# Nanobody mutations against a DUF5659 domain-containing protein, one trial at a time

The target is a DUF5659 domain-containing protein from Bacteria candidate phyla.

Target sequence: MQAENSDYDNGYFTSSELSLCAALITLGFPLYSLDKTNPQKAVFVFKYTPDLDKTIEEFWSKQLRIEPISFFEAQRFVKSRIYGG

Starting nanobody, numbered sequentially along the chain as shown: EVQLVESGGGLVQPGGSLRLSCAASGRTFDVPIMGWFRQAPGQEREFVALINTLIGTADYSDSAKGRFTISRDNAKNTVYLQMNSLKPEDTGVYFCAAKVGIGGEPAYWGQGTQVTVSS

This is the structural model for those sequences.
């Protein structure tokens, strides 16, 4: 099951699920852009790679293991990109 | 289409320091993880340090912890390896590498810079 805030489109994976986006950033998946066209729903755009699907599945099944300080830094990064600072 | 150019290698005495630089160009957005590997004569290339260039967090090999520091300058698309308390076993060719994700093999390699630690 994927969150309603995520989608696959033409070689990209998009998501507004902030915890998932922070996990992907922590693990070094390429962040291509941030779409803030809708001011109430920021959309993070990741370049699709084959390992992305496995990582997303592990995230939702609570099997993903990541270093916690890095994850907190990624959450700060995500908030900074959304709110400007 | 990412190019990596190392600099800063040389000859130093045991206990000395060196700072390596790796300038990245091209589609650097595709490779958020950068770092350093080294290869001594007759040995396989081994991991030294990696940095997540978006968030600045780093990971080190056991041999590098406490002596080496990896850092980045996003404005210059450059990562650095500060190597302190150098030992003869640190001798080798140091390669800059760039990769997608923390697993798997690096996608891009520099040509390497020689580090020699000798009396």
């Amino acid at each position: 099951m994927q969150a309603e805030n995520s989608d696959y489109d033409n070689g990209y994976f998009t998501s507004s699920e902030l915890s998932l986006c922070a996990a992907l950033i922590t693990l070094g998946f390429p962040l291509y852009s941030l779409d803030k066209t809708n001011p109430q729903k920021a959309v993070f755009v990741f370049k699709y790679t084959p390992d992305l699907d496995k990582t997303i599945e592990e995230f939702w099944s609570k099997q993903l293991r990541i270093e916690p300080i890095s994850f907190f830094e990624a959450q700060r990064f995500v908030k900074s990109r959304i709110y400007g600072g | 289409e990412v190019q990596l150019v190392e600099s800063g290698g040389g000859l130093v005495q045991p206990g000395g320091s060196l700072r390596l630089s790796c300038a990245a160009s091209g589609r650097t957005f595709d490779v958020p993880i950068m770092g350093w590997f080294r290869q001594a004569p007759g040995q396989e290339r081994e991991f030294v340090a990696l940095i997540n260039t978006l968030i600045g967090t780093a990971d080190y090999s056991d041999s590098a912890k406490g002596r080496f520091t990896i850092s980045r300058d996003n404005a210059k698309n450059t990562v650095y390896l500060q190597m302190n308390s150098l030992k003869p076993e640190d001798t080798g060719v140091y390669f800059c590498a760039a990769k997608v994700g923390i697993g798997g093999e690096p996608a891009y390699w520099g040509q390497g810079t020689q580090v020699t630690v000798s009396s």

Every structure and every effect described here was computed from models of the interface; nothing was measured at the bench.

## Trial 1: G103R

G103R on the target: a probable improvement. The mutation sits in CDR3 of the binder, where G103 makes no steady contact with the target. R103 reaches E58, on a target helix, and forms a salt bridge with it. The likely reason for the gain is simple charge pairing: a positive side chain now meets a negative one where the binder previously offered nothing. The variant ranks plainly better than the starting design, so G103R is carried forward and this becomes the incumbent.

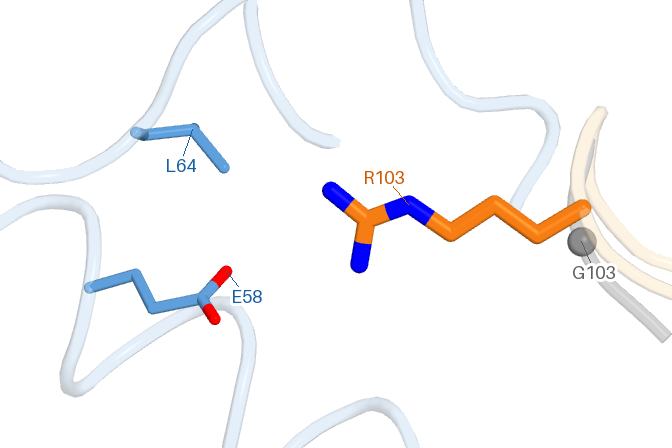
G103R in close-up, with the old side chain in gray, the new one in orange, and target residues E58 and L64 in blue. Throughout, dashed lines are the polar contacts of just the one model drawn; the text follows the consensus of the predictions, so the two can differ.

## Trial 2: G101E

Introducing G101E is predicted to lower binding to the target, and by a large margin. G101 is also in CDR3, two positions before the new arginine. In the incumbent its backbone hydrogen-bonds with the backbone of the target's G28, in a loop. With glutamate there, the model no longer settles on a believable placement of the nanobody, so no new contacts can be read. Glycine has no side chain, and a plausible inference is that this spot has little room for one. The incumbent keeps its G101.

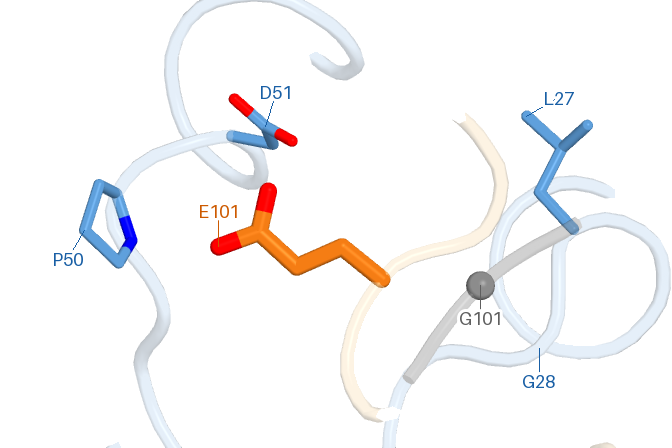
G101E laid onto the earlier design's pose, with target residues L27, G28, P50 and D51.

## Trial 3: F29N, T57Y and G101F

F29N, T57Y and G101F together: a much worse binder, by prediction. In the incumbent, F29 in CDR1 packs against the target's Y32, T57 in CDR2 rests on S70 and E73, and G101 holds its backbone hydrogen bond with G28. The variant has no dependable docked arrangement, so the fate of each contact is unknown. Three changes arrived at once and the result can't be divided among them, though G101F does put a bulky ring where glycine had no side chain. The incumbent is unchanged.

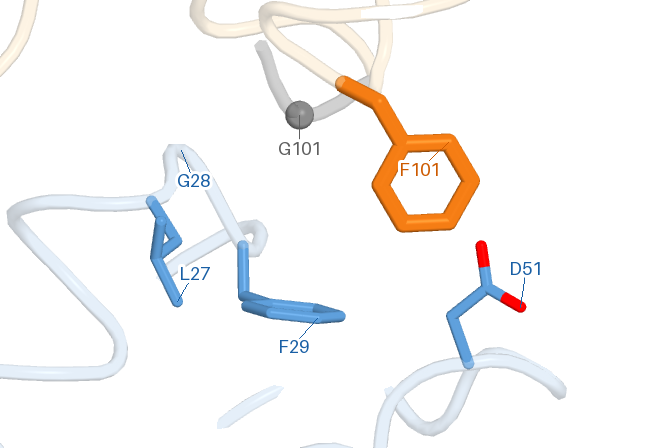
G101F laid onto the earlier design's pose, with target residues L27, G28, F29 and D51.

## Trial 4: P32R, L54F and T57S

The combination of P32R, L54F and T57S is predicted to weaken binding to the target severely. P32, in CDR1, packs on the target's G28 and P30. L54, in CDR2, only grazes I25, L31 and F77, while T57 sits against S70 and E73. None of these contacts can be traced in the variant, because its predicted interface is unreliable. P32R swaps a compact, nonpolar residue for a long, charged one beside a nonpolar proline, which may contribute, but the trial can't separate it from its companions. The incumbent stands.

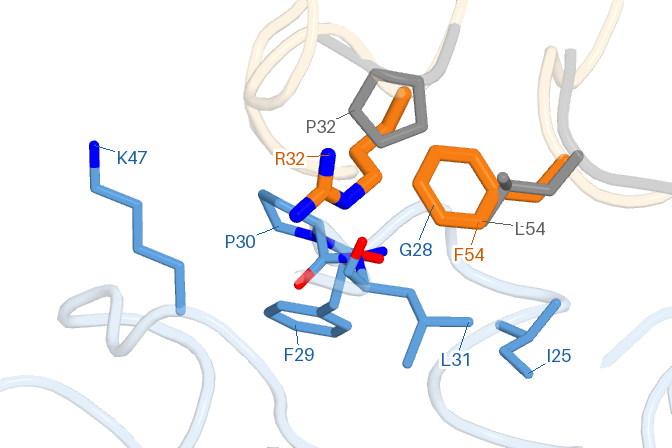
P32R and L54F laid onto the earlier design's pose, with target residues I25, G28, F29, P30, L31 and K47.

## Trial 5: D30G

Should D30G be adopted, the target is expected to be held far more weakly. D30 is a CDR1 residue that both packs on the target's K47 and forms a salt bridge with it. Glycine has no side chain with which to do either. Here a single mutation is tested alone, so the large drop belongs to it, and the loss of the negative charge facing K47 is the likely cause. The model offers no trustworthy interface for the variant, and D30 stays in the incumbent.

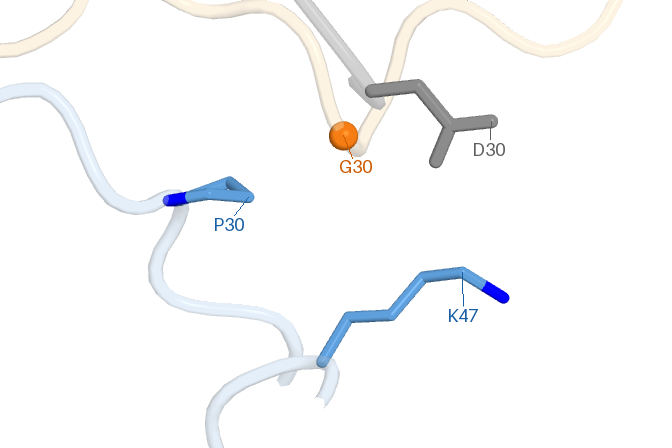
D30G in close-up, with target residues P30 and K47.

## Trial 6: P32L

P32L on the target: a probable impairment, and a large one. This variant tests position 32 by itself. The incumbent's P32 packs on G28 and P30 of the target. Leucine is also nonpolar, so a loss of greasy character can't be the explanation. Its side chain is larger and more flexible than proline's, and that difference in shape may be what the site tolerates poorly. With no credible pose for the variant, this remains an inference. The incumbent retains P32.

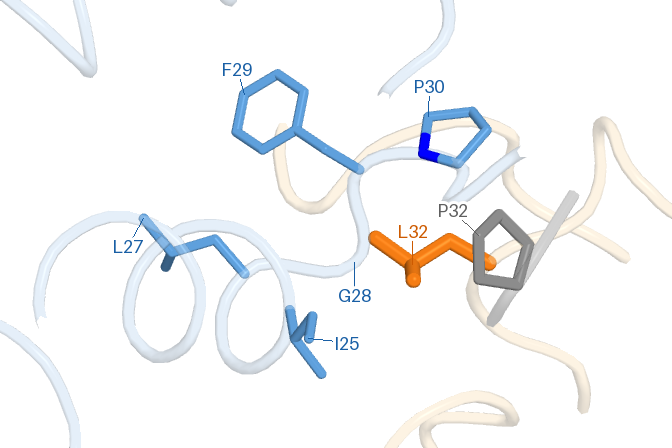
P32L laid onto the earlier design's pose, with target residues I25, L27, G28, F29 and P30.

## Trial 7: G101L

Introducing G101L is predicted to lower binding to the target drastically. The mutation returns to the CDR3 glycine whose backbone hydrogen-bonds with the backbone of G28. Leucine carries no charge, unlike the glutamate tried here earlier, yet the modelled complex again loses its definition. What the two share is a side chain where glycine has none, so added bulk is a more economical explanation than charge. The incumbent goes forward with G101 in place.

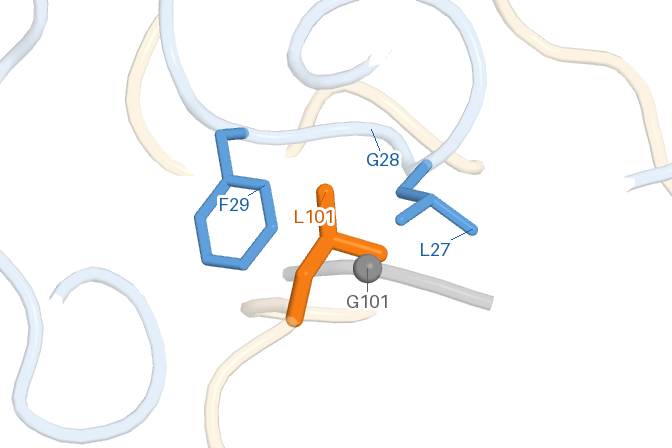
G101L laid onto the earlier design's pose, with target residues L27, G28 and F29.

## Trial 8: F29Y, L54Y and G101T

F29Y, L54Y and G101T together: a far worse binder, according to the model. F29 packs on the target's Y32 in the incumbent, L54 lightly touches I25, L31 and F77, and G101 provides the backbone hydrogen bond with G28. The variant yields no interface firm enough to interpret. G101T again adds a side chain at the glycine position, which may matter, but the effects of F29Y and L54Y remain hidden inside the combination. The incumbent doesn't change.

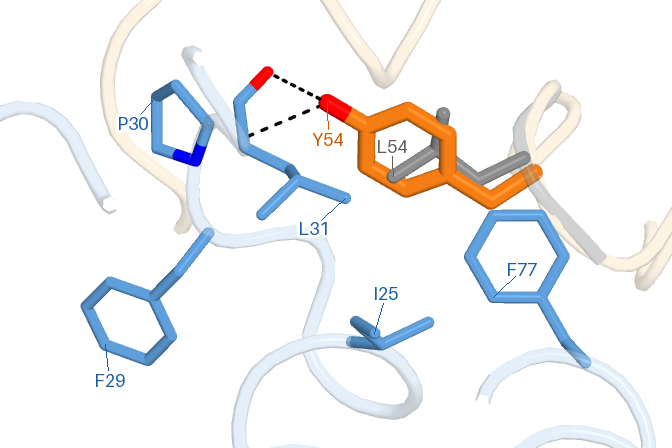
L54Y in close-up, with target residues I25, F29, P30, L31 and F77.

## Trial 9: V100E

V100E is predicted to weaken binding to the target, a plain loss though not a collapse. V100, in CDR3, packs on the target's P30. E100 keeps that packing and adds a salt bridge with K47, while T57 elsewhere gains a hydrogen bond to S70. On contacts alone this looks like a gain, so the contacts don't explain the result. One possibility is that K47, already paired with the binder's D30, has little use for a second acid. The incumbent keeps V100.

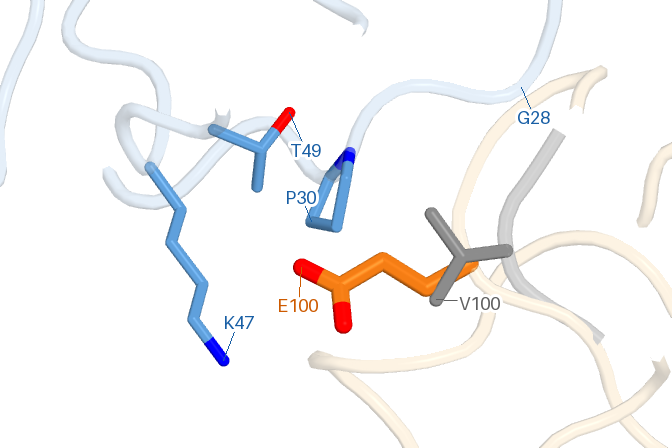
V100E in close-up, with target residues G28, P30, K47 and T49.

## Trial 10: G101Y

Should G101Y be adopted, the target is predicted to be held much more weakly. The starting point is the same CDR3 glycine and the same backbone hydrogen bond with G28. Tyrosine brings a large aromatic ring with a polar tip, and the model can't find a convincing arrangement for the resulting complex. Charged, aliphatic and aromatic residues have now each been tried alone at this position with a similar outcome, which fits the idea that the side chain's size is the problem. G101 remains in the incumbent.

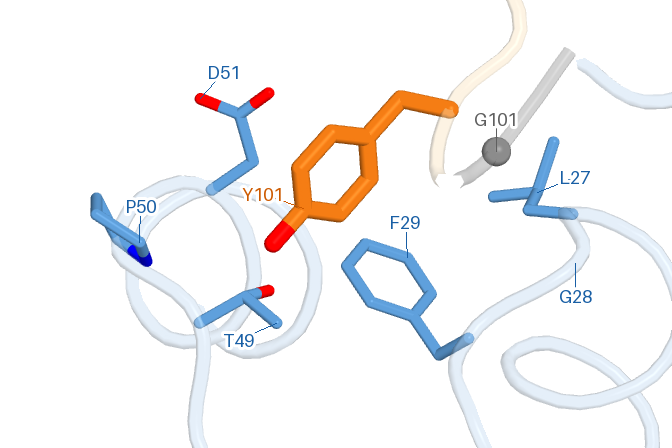
G101Y laid onto the earlier design's pose, with target residues L27, G28, F29, T49, P50 and D51.

## Trial 11: D30V, I33D and I102S

D30V, I33D and I102S on the target: a probable impairment, and a severe one. The incumbent's D30 pairs with K47, I33 in CDR1 packs on G28, and I102 in CDR3 both packs on L27 and shares a backbone hydrogen bond with it. The variant's binding mode can't be resolved. D30V removes the negative charge facing K47, as D30G did, so it is a reasonable suspect. I33D and I102S each replace a nonpolar side chain with a polar one, but their separate effects stay unknown. The incumbent holds.

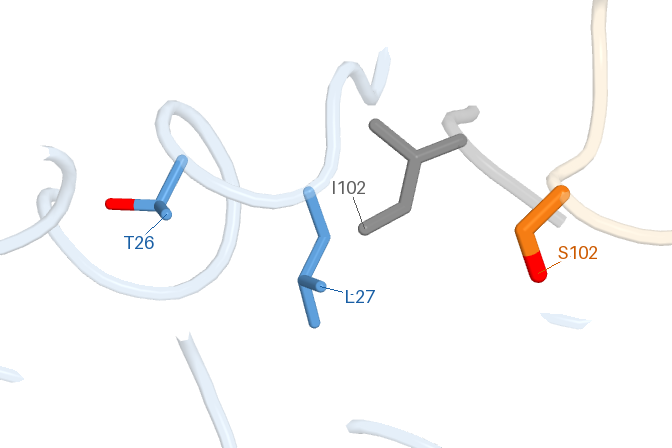
I102S laid onto the earlier design's pose, with target residues T26 and L27.

## Trial 12: L54I and G101L

Introducing L54I and G101L together is predicted to lower binding to the target by a wide margin. L54 makes only light contact with I25, L31 and F77, and G101 contributes the backbone hydrogen bond with G28. Once more the computed complex is too uncertain to read. G101L produced a similarly large drop when tested alone, so it could account for this one, and the trial says almost nothing about L54I. The incumbent is retained.

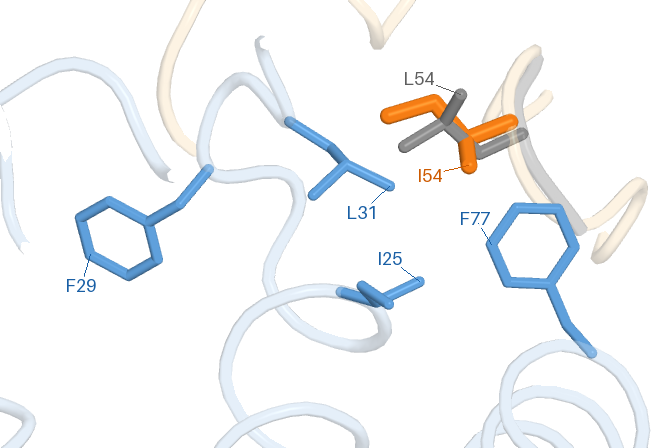
L54I laid onto the earlier design's pose, with target residues I25, F29, L31 and F77.

## Trial 13: F29S

F29S: a better binder, by prediction. In the incumbent, F29 in CDR1 packs on the target's Y32. S29 gives up that aromatic contact and makes only a faint one with P30. The contacts therefore don't explain the improvement, and it would be unsafe to conclude that this position dislikes aromatic residues. What the trial does show is that the packing of F29 on Y32 isn't essential in the model. The variant ranks plainly ahead, and S29 is carried forward in the new incumbent.

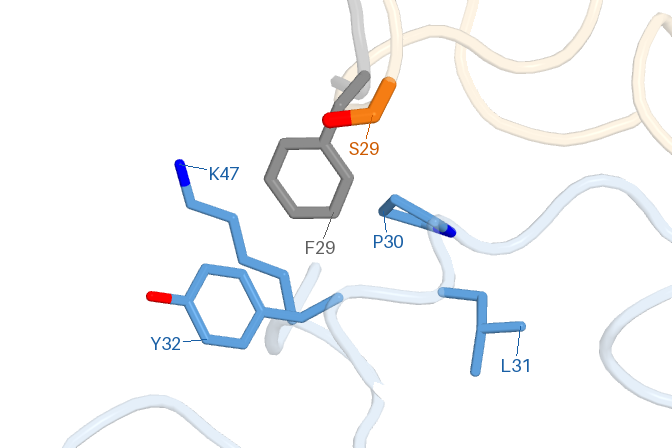
F29S in close-up, with target residues P30, L31, Y32 and K47.

## Trial 14: I33S and L54W

The pair I33S and L54W is predicted to weaken binding to the target greatly. I33 packs on G28 in the incumbent, and L54 packs on I25, in a target helix. The variant gives no stable picture of how the two proteins meet. I33S trades a nonpolar side chain for a small polar one, while L54W puts a much larger ring in CDR2. Either could be responsible, or both, and nothing here isolates them. The incumbent keeps I33 and L54.

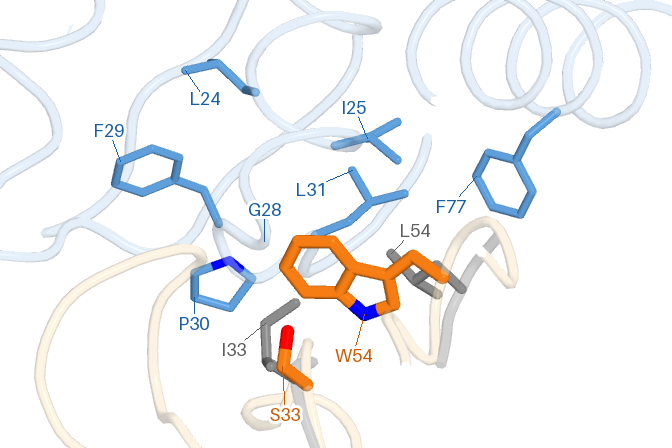
L54W and I33S laid onto the earlier design's pose, with target residues L24, I25, G28, F29, P30, L31 and F77.

## Trial 15: I55L, V100R and G101A

Should I55L, V100R and G101A be adopted together, the target is expected to be held far more weakly. I55, in CDR2, packs on S70, E73, A74 and F77. V100 packs on P30 and T49, and G101 hydrogen-bonds through its backbone with G28. The model gives no interpretable interface for the variant. Even alanine, the smallest side chain tried at position 101, appears in a losing combination, but V100R and I55L changed alongside it, so the cause is open. The incumbent stays put.

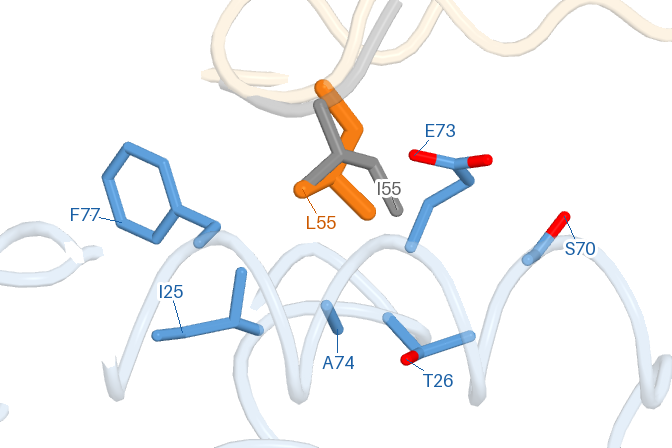
I55L in close-up, with target residues I25, T26, S70, E73, A74 and F77.

## Trial 16: V100W and I102R

V100W and I102R on the target: a probable improvement. W100 packs on P30 and T49, just as V100 did. The change at 102 is broader. I102 packed on L27 and shared a backbone hydrogen bond with it; R102 still packs on L27, adds F29 and T55, hydrogen-bonds to T55, makes a backbone hydrogen bond to D51, and forms a salt bridge with E58. R103 loses its own bridge to E58. The new contacts at 102 plausibly help, but the mutations were made together. Both are carried forward in the new incumbent.

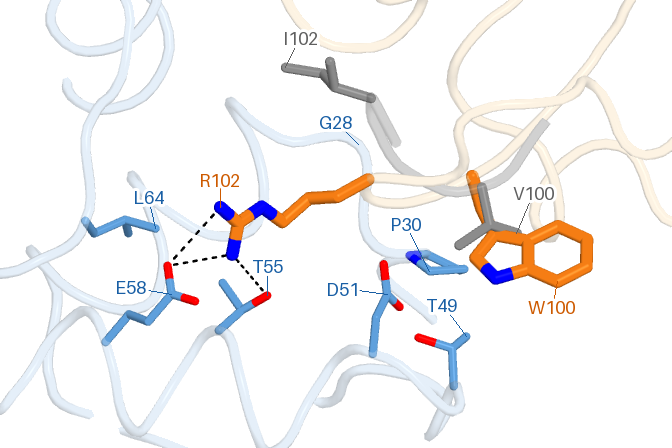
I102R and V100W in close-up, with target residues G28, P30, T49, D51, T55, E58 and L64.

## Trial 17: S29W, D30E and L54M

Introducing S29W, D30E and L54M is predicted to raise binding to the target. S29 scarcely met P30, whereas W29 packs on P30, L31, Y32 and K47. E30 preserves both the packing and the salt bridge that D30 had with K47. M54 keeps contact with I25 and F77 and adds G28. R27, a binder residue that had sat uncomfortably near the like-charged K47, no longer does. The broad tryptophan surface may help most, though the trio can't be separated. All three mutations enter the new incumbent.

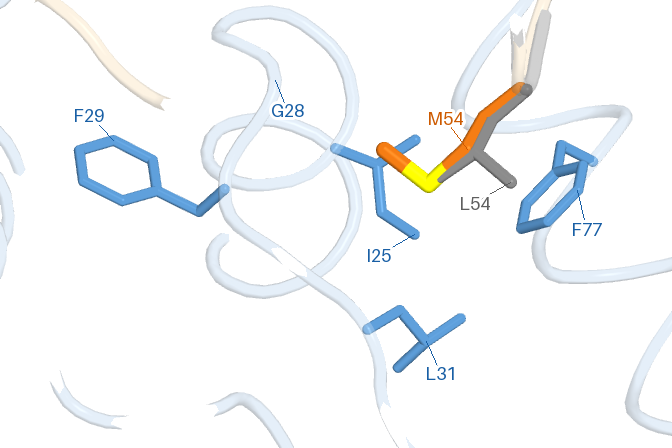
L54M in close-up, with target residues I25, G28, F29, L31 and F77.

## Trial 18: E30D, P32F and I55L

E30D, P32F and I55L together: a much worse binder, by prediction. E30 packs on and pairs with K47, P32 packs on G28 and P30, and I55 packs on S70, E73, A74 and F77. The variant leaves the model without a settled interface. E30D keeps the negative charge and restores a residue that earlier incumbents carried, so it seems a less likely culprit. P32F again replaces the compact proline with something larger, but I55L changed too. The incumbent remains as it was.

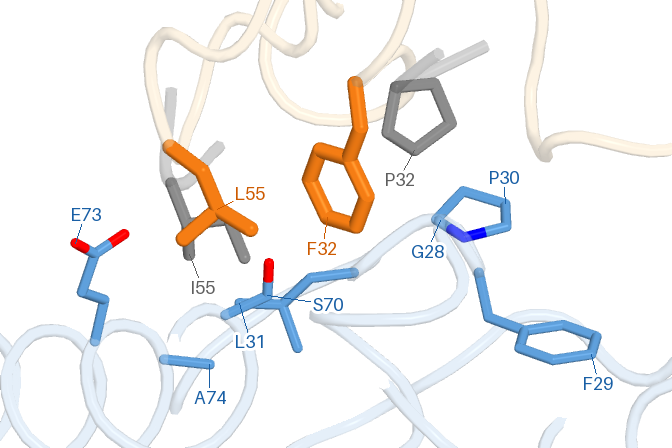
I55L and P32F in close-up, with target residues G28, F29, P30, L31, S70, E73 and A74.

## The final design

The overall best is the incumbent from Trial 17, predicted to bind far better than the starting nanobody. It carries W29, E30, M54, W100, R102 and R103.

Final sequence: EVQLVESGGGLVQPGGSLRLSCAASGRTWEVPIMGWFRQAPGQEREFVALINTMIGTADYSDSAKGRFTISRDNAKNTVYLQMNSLKPEDTGVYFCAAKWGRRGEPAYWGQGTQVTVSS

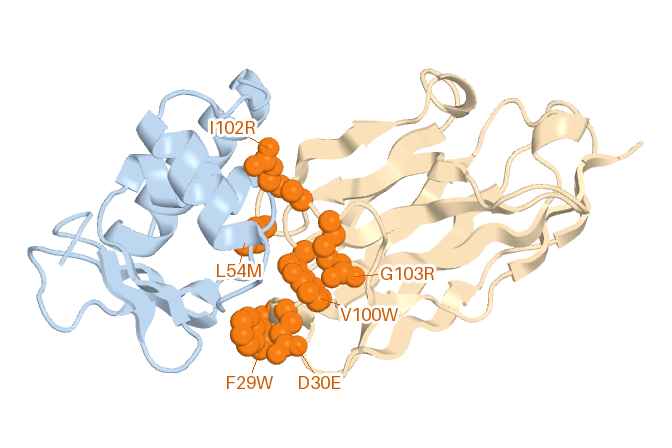
The whole final complex, with the target in pale blue, the binder in pale orange, and side chains that differ from the start shown as orange spheres.

## What this target wants from a binder

The predictions favor leaving glycine at binder position 101, where the backbone meets the target's G28. Every replacement there ranked far behind, whether alone (E, L, Y) or in company (F, T, A). They also favor proline at 32, against G28 and P30: leucine alone was costly, and arginine and phenylalanine appeared only in losing combinations.

At position 30, the models favor an acid facing K47. Removing it with glycine was costly, and glutamate was accepted within a winning trio. A second acid, at position 100, didn't help; valine or tryptophan is the better-supported choice there. Near E58, a positive charge looks useful: R103 improved the design alone, and R102 later took over that bridge in a winning pair.

Position 29 resists a simple rule. Serine beat phenylalanine, yet tryptophan then arrived in a winning trio with wide contacts across P30, L31, Y32 and K47. Position 54 accepts leucine or methionine, while its other substitutions were never tested alone.

I33, I55 and T57 were changed only in losing combinations, so keeping them is the cautious choice, not a proven need. N52, whose side chain hydrogen-bonds to the backbone of I25 and T26, was never varied. The main things to avoid, as far as the predictions go, are any side chain at 101, a bulkier residue at 32, and the loss of the acid at 30.